# Designing a minibinder against Vibrio flavodoxin

A histidine stands where a loop turns into a helix on Vibrio flavodoxin, offering a binder both its ring and the neighboring backbone. The surrounding site includes a loop phenylalanine, nonpolar helical surfaces and several charged side chains.

Target sequence: MSITSLPISDIKNQWLFQHVDVKFPTKESLVGKALYQARLSQAEYRNWSEHKANPVEIFAPDDVYLVDFHRLTVMFSLLQSSWWSDEKEKANVLEFFTQIILSDPCELYVGFIGGKPISAAIVTRSDDTLLVSDFACDHDLISQLNHSIETVRDSFIVDLIERKATTDSADISVYIELM

Starting minibinder, 76 residues: MSEEEKEELAGYRYAIIMLGRLLEEGALSNFSKEEIKELVYLLARSAEARRAFLKVIMYGDDEELERFKKKYLKER

Backbone model:
Amino acid sequence: MSITSLPISDIKNQWLFQHVDVKFPTKESLVGKALYQARLSQAEYRNWSEHKANPVEIFAPDDVYLVDFHRLTVMFSLLQSSWWSDEKEKANVLEFFTQIILSDPCELYVGFIGGKPISAAIVTRSDDTLLVSDFACDHDLISQLNHSIETVRDSFIVDLIERKATTDSADISVYIELM
Amino acid sequence: MSEEEKEELAGYRYAIIMLGRLLEEGALSNFSKEEIKELVYLLARSAEARRAFLKVIMYGDDEELERFKKKYLKER
């Protein structure tokens, strides 16, 4: 069952937007925020337990990285910009995402295949709830894998959930953002 | 404050924060002290240069880095 409003998604969005809700934002970052918000308006949320996933073993455990330094935040941001085809829009979205300061309650992840960055997502924790949101991928590299974007997404989400299960209690409700 | 002054402050805020974080984690080792000073000015004033810089620090080899320096920074 799809959900169009979810409290943990509001937590993630507030966390994301506060990085550019500053006294002197660049105009490019504000345009990027608006582009992101327009895309976000199409989001739906689903409990992972109710999602019919068809994952494949694409990602080894060592191929999924928690972004823990600022240069990797740039790589994450480049992947996020791939949803926009116009070069000016890509640049503005890139500037928006590169304002991210690594902090709770959100973590950034990047997945690699053959040493190349191919997927990204945000994992947010609030109480006993986990949200995997903002999935992005390198569409050109995905086209070479003989897997659909949805299969790559679901495979990445499975890896992320498994990673969080080894560090958290078993009573976590997991939601995913679908666009 | 004029819109031009606000845009200038926003650009320098971006440049100082971005370069400061990269410097702290050792990601600017291929840039001299003088080149880093020029980067502050460059990145504050050019959105195009900001995108080019991010690409070169993420994916650039030595040849791409040298091309970036020749295009945007003073010759040493």

Every structure and binding effect here is computed, and nothing is measured experimentally. Each round alters the template, meaning the best design so far. Substitutions are always in the binder.

## Round 1: Gly11Lys/Glu25Lys

Problem: What do two new lysines in helix 1 do?

Solution: Predicted affinity falls sharply, and the template stays. Binder Glu25 lies against target Phe69 and His70 and hydrogen-bonds to the backbone of His70 and Arg71, while binder Gly11 grazes target Thr26. The variant cannot be placed reliably, so its contacts are unknown and neither lysine can be singled out.

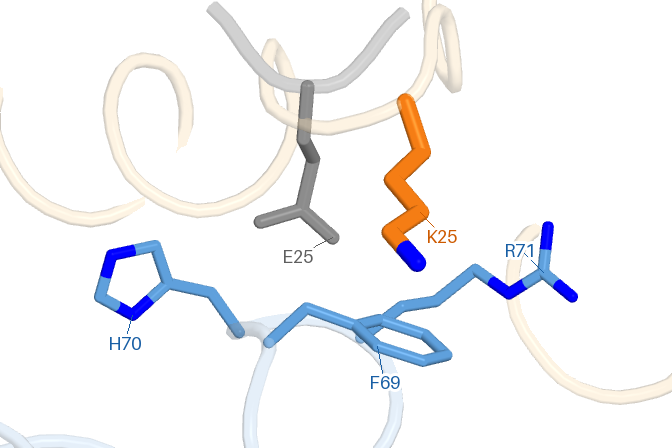
Glu25Lys overlaid on the earlier pose near target Phe69, His70 and Arg71, with the old side chain gray, the new orange and the target blue. Only one of the repeated predictions is pictured each time, with dashes for its possible hydrogen bonds; the discussion ignores those that don't recur across predictions.

## Round 2: Lys6Phe/Leu9Phe

Problem: How do aromatic rings early in helix 1 fare?

Solution: They are predicted to be harmless but are not kept. Binder Phe6 rests on target Phe24 and Pro25, whereas lysine only brushes Phe24. Binder position 9 meets Phe24 either way.

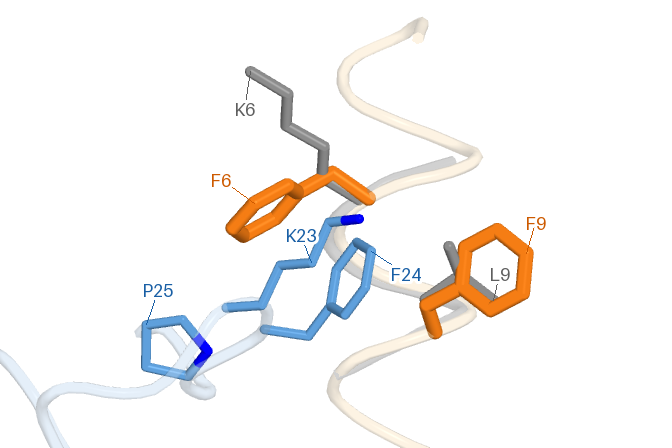
Lys6Phe/Leu9Phe beside target Lys23, Phe24 and Pro25.

## Round 3: Arg13Ile/Arg50Tyr

Problem: What follows from replacing arginines in helices 1 and 3?

Solution: The pair is computed to be strongly unfavorable and is dropped. Binder position 13 loses target Val22. Position 50 trades salt bridges with target Glu28 and Glu95 for contact with Leu94 and Glu95 and a hydrogen bond to Thr98. Leaving those acids unpaired may be costly, though neither substitution is isolated.

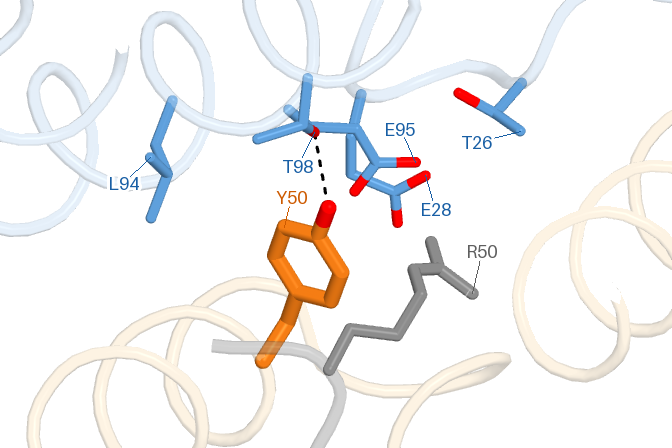
Arg50Tyr among target Glu28, Leu94, Glu95 and Thr98.

## Round 4: Glu7Gln

Problem: Does turning this helix 1 acid into an amide matter?

Solution: Predicted affinity holds steady, so the template stays. The salt bridge to target Lys27 gives way to hydrogen bonds with the backbone of Pro25 and Lys27, which may compensate.

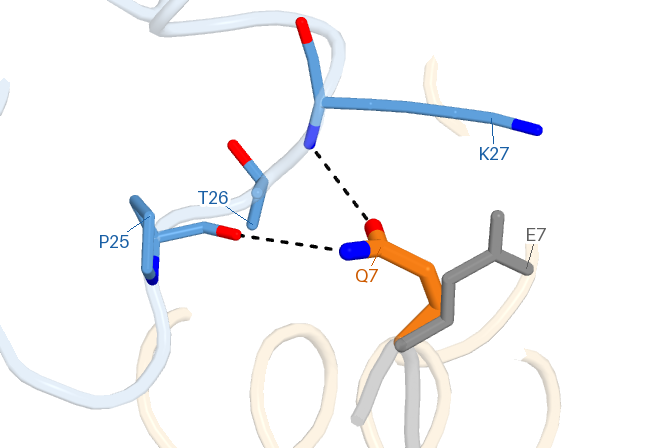
Glu7Gln beside target Pro25, Thr26 and Lys27.

## Round 5: Lys6Glu/Arg21Lys

Problem: What comes of reversing one helix 1 charge while conserving another?

Solution: The pair is predicted to improve binding and enters the template. Binder Glu6 settles against target Phe24, and Lys21 keeps target His70 but loses Ile101. Binder Glu3 also gains a salt bridge to target Lys27. A more acidic helix start may suit that lysine, but the credit cannot be divided.

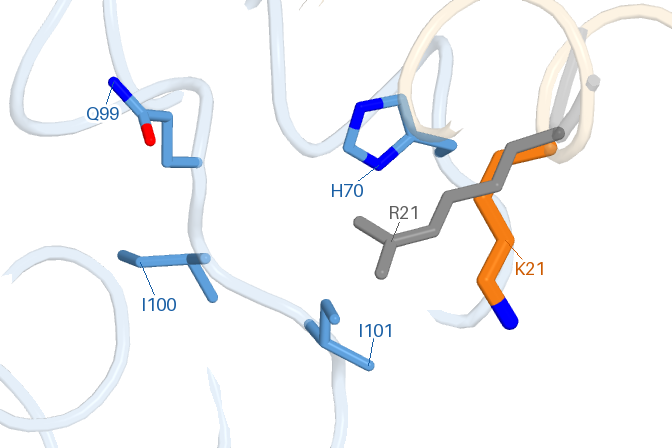
Arg21Lys near target His70, Gln99, Ile100 and Ile101.

## Round 6: Glu25Ser

Problem: How does a small hydroxyl side chain late in helix 1 fare?

Solution: It is predicted to be harmful and is discarded. Serine touches target Arg71 but gives up glutamate's contacts with Phe69 and His70 and its hydrogen bonds to the His70 and Arg71 backbone. Helix starts expose backbone NH groups, which probably explains the preference for a carboxylate.

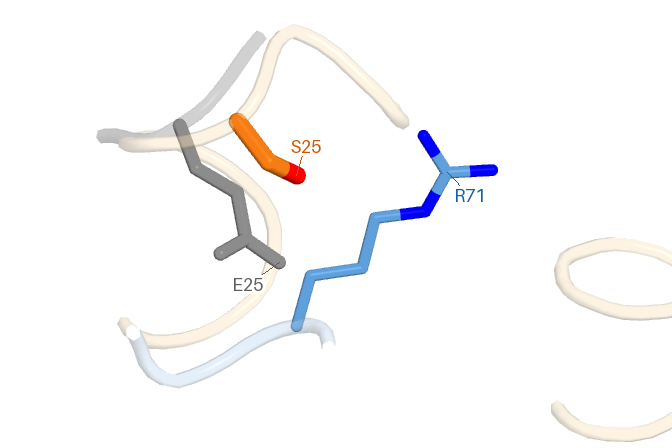
Glu25Ser near target Arg71, with the old binder overlaid on the new pose.

## Round 7: Ala10Asp/Lys21Arg

Problem: What if helix 1 gains an acid and recovers an arginine?

Solution: The variant is predicted to bind much worse and is dropped. Binder position 10 still meets target Phe24, Pro25 and Thr26, and position 21 still meets His70. However, binder Glu6 and Leu9 lose Phe24, and binder Glu3 loses its salt bridge. Since earlier templates tolerate Arg21, the likelier cause is aspartate's charge pressed against the loop.

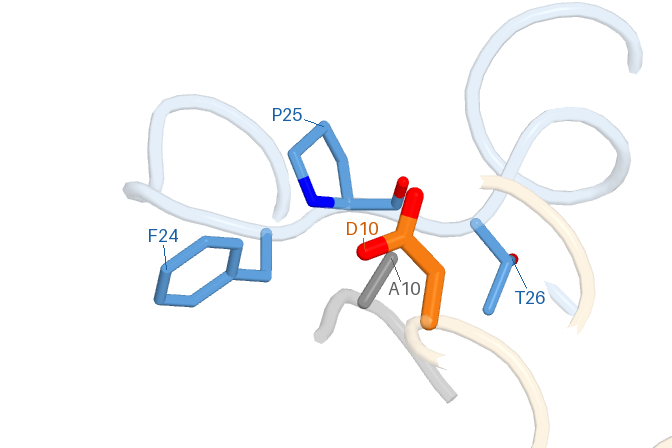
Ala10Asp against target Phe24, Pro25 and Thr26.

## Round 8: Leu9Ala

Problem: What does trimming this helix 1 leucine do?

Solution: The change is computed to be neutral and is not kept. Alanine still reaches target Phe24, suggesting that bulk matters little here.

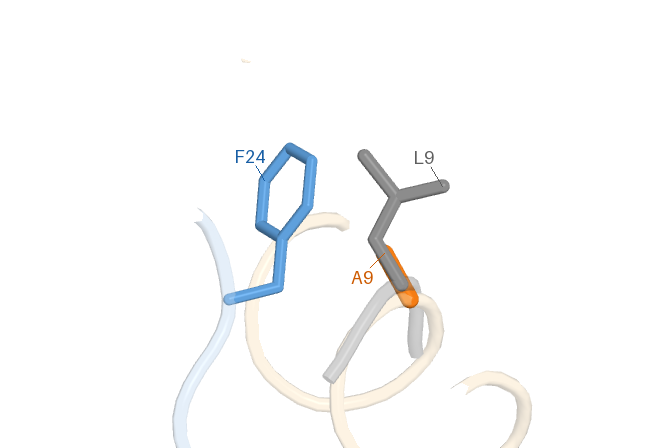
Leu9Ala beside target Phe24.

## Round 9: Arg51Tyr

Problem: How does tyrosine compare with arginine at this helix 3 position?

Solution: Predicted affinity rises, and Tyr51 joins the template. In the outgoing template, arginine contacts only target Ala91. Tyrosine lies against Lys90, Ala91 and Leu94 and hydrogen-bonds to Glu87. A rigid ring with a polar tip plausibly suits this mixed surface.

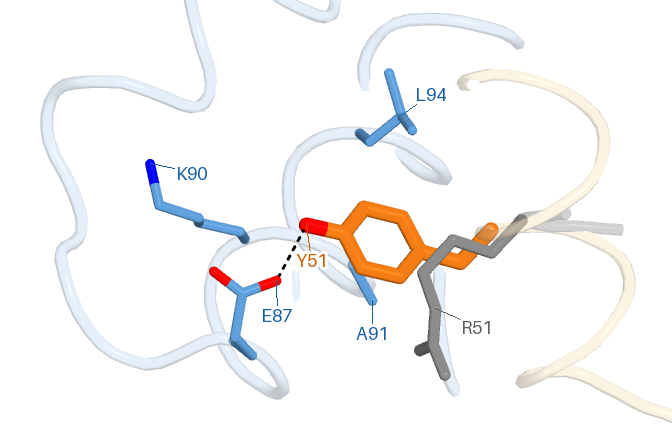
Arg51Tyr among target Glu87, Lys90, Ala91 and Leu94.

## Round 10: Tyr59Met

Problem: What happens when a flexible chain replaces this helix 3 ring?

Solution: The swap is predicted to be harmless, and the template keeps tyrosine. Both residues touch target Leu78, which apparently does not require an aromatic partner.

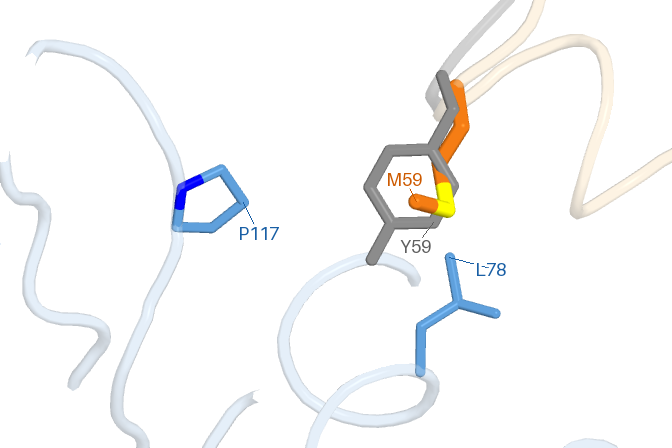
Tyr59Met near target Leu78 and Pro117.

## Round 11: Glu25Asp/Tyr59Trp

Problem: What about a shorter acid in helix 1 and a larger ring in helix 3?

Solution: Predicted affinity is about the same, so neither is kept. Binder Asp25 preserves the hydrogen bonds to the backbone of target His70 and Arg71, supporting a role for the carboxylate. Tryptophan, like tyrosine, rests on target Leu78.

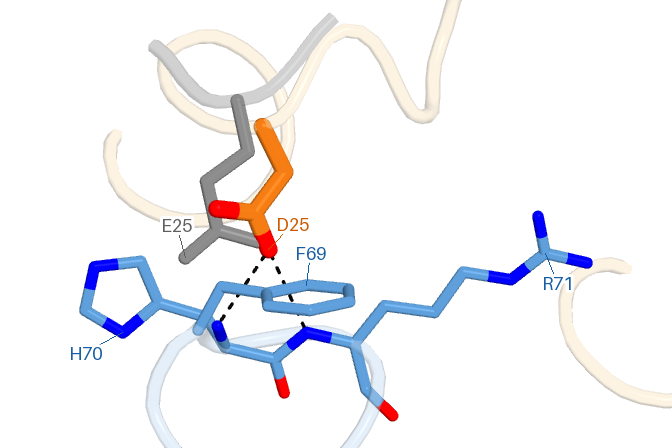
Glu25Asp beside target Phe69, His70 and Arg71.

## Round 12: Met1Glu/Arg13Pro

Problem: How do an acidic first residue and a proline in helix 1 fare?

Solution: They are predicted to impair binding severely and are dropped. Binder position 1 loses target Phe24, and position 13 moves from target Val22 to Thr26. The binder shifts, breaking its Glu7 salt bridge to target Lys27. Proline lacks a backbone NH and may distort the helix, though it is not tested alone.

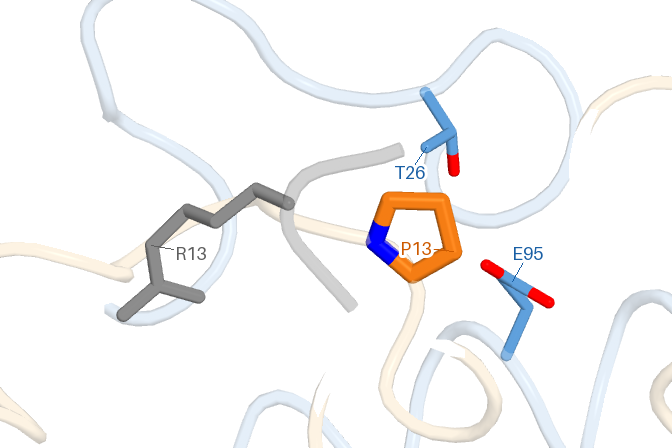
Arg13Pro near target Thr26 and Glu95, with the old binder overlaid on the new pose.

## Round 13: Met18Gln/Met58Ala

Problem: What if one methionine turns polar in helix 1 and another shrinks in helix 3?

Solution: The pair is computed to be favorable and joins the template. Position 18 exchanges nonpolar contact with target His70, Val74 and Thr98 for hydrogen bonds to His70 and the Thr98 backbone. Binder Ala58 gives up target Val74 and Leu78, keeps Met75, and hydrogen-bonds through its own backbone to Arg71. The polar contacts may outweigh the lost packing, but either substitution could be responsible.

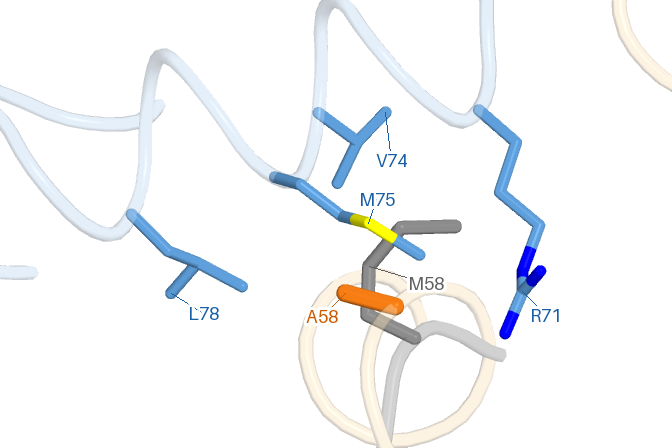
Met58Ala near target Arg71, Val74, Met75 and Leu78.

## Round 14: Glu7Gln/Lys55Thr

Problem: What does removing a charge from each of helices 1 and 3 do?

Solution: It is computed to be neutral, leaving the template unchanged. Binder Gln7 replaces the salt bridge to target Lys27 with a hydrogen bond to that residue's backbone. Position 55 only skims the target either way.

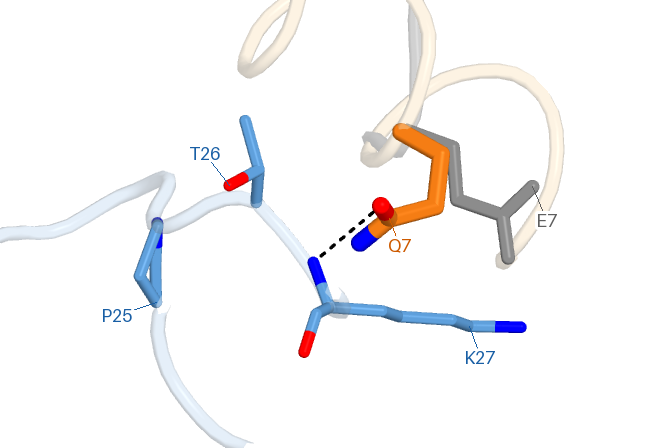
Glu7Gln near target Pro25, Thr26 and Lys27.

## Round 15: Glu6Phe/Arg13Glu

Problem: How does helix 1 respond to a ring and a charge reversal?

Solution: Predicted affinity hardly moves, and neither is kept. Binder Phe6 adds target Pro25 to its Phe24 contact. Binder Glu13 loses arginine's hydrogen bond to target Gln99 and only grazes Val22 and Phe24. Arginine seems dispensable here, unless the two effects cancel.

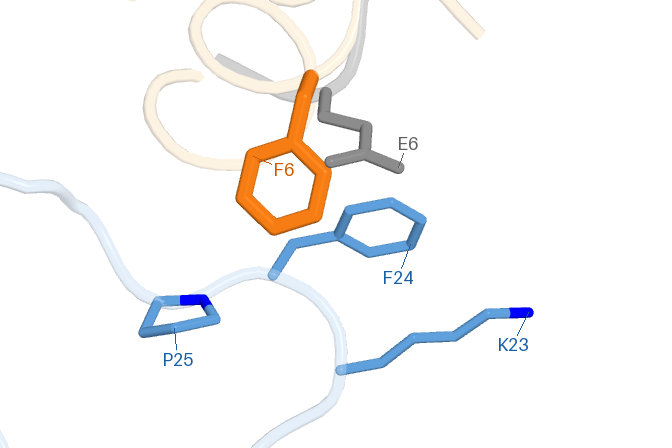
Glu6Phe beside target Lys23, Phe24 and Pro25.

## Round 16: Leu22Arg/Ile57Trp

Problem: What do larger side chains in helices 1 and 3 bring?

Solution: They are predicted to be very harmful and are discarded. Binder Leu22 lies against target His70 and Arg71, whereas arginine merely brushes Val74. Binder Trp57 keeps the Arg71 contacts and adds Val74, but binder Gln18 loses its hydrogen bond to His70. Repulsion from target Arg71 and crowding are both plausible causes.

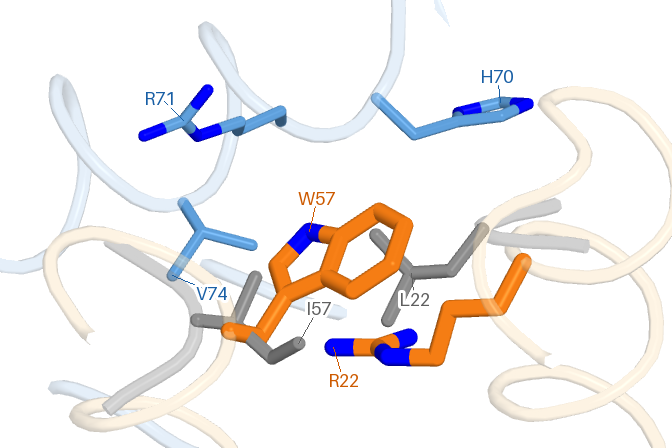
Leu22Arg/Ile57Trp around target His70, Arg71 and Val74.

## Round 17: Tyr51Arg/Ala58Met

Problem: What if two helix 3 positions revert to their starting residues?

Solution: The variant is predicted to bind worse, so the template stands. Binder Arg51 keeps tyrosine's neighbors and forms a salt bridge with target Glu87, so its contacts do not explain the decline. Binder Met58 regains target Val74 and Leu78 but loses Met75 and the hydrogen bond to Arg71. Hydrogen bonds from binder Tyr14 and Lys21 also disappear, which may contribute.

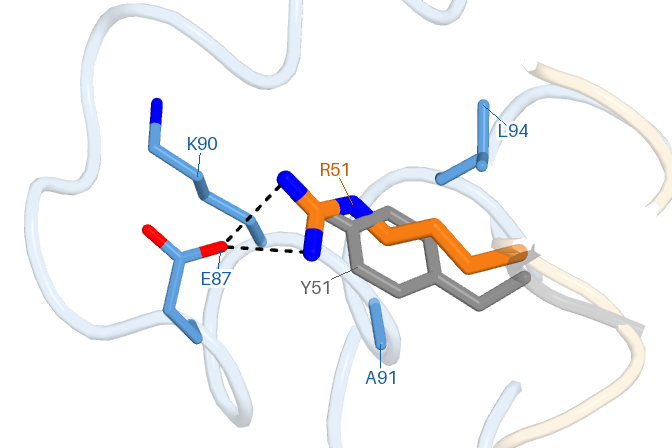
Tyr51Arg among target Glu87, Lys90, Ala91 and Leu94.

## Lys6Glu/Met18Gln/Arg21Lys/Arg51Tyr/Met58Ala

The best design, from round 13, carries these five substitutions. It is predicted to bind far better than the start, with a confidently modelled interface.

Final sequence: MSEEEEEELAGYRYAIIQLGKLLEEGALSNFSKEEIKELVYLLARSAEARYAFLKVIAYGDDEELERFKKKYLKER

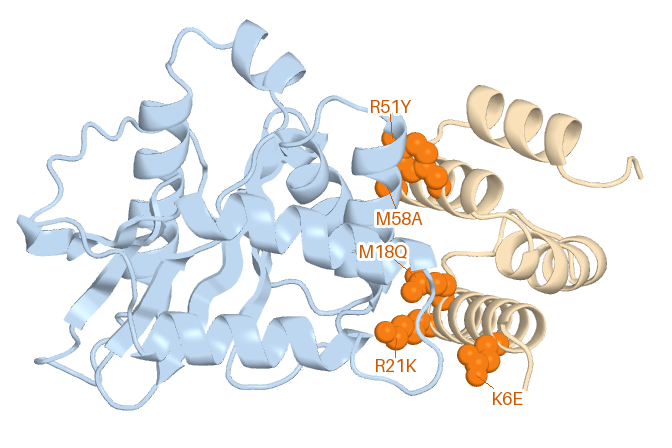
The final complex, with the target pale blue, the binder pale orange and the substituted side chains as orange spheres.

Around target His70 and Arg71, the predictions favor an acid at binder position 25 and leucine at 22, with glutamine at 18 and alanine at 58 supported as a pair. They favor tyrosine at 51 against target Glu87 to Leu94, and probably arginine at 50 between target Glu28 and Glu95. The target's Phe24 loop appears to prefer a small, uncharged residue at binder position 10, and binder Glu6 and Lys21 are favored together.

Binder positions 7, 9, 55 and 59 tolerate the alternatives tried. The predictions argue against losing the acid at 25 and, on evidence from paired substitutions, against proline within helix 1, aspartate at 10, and arginine at 22 combined with tryptophan at 57.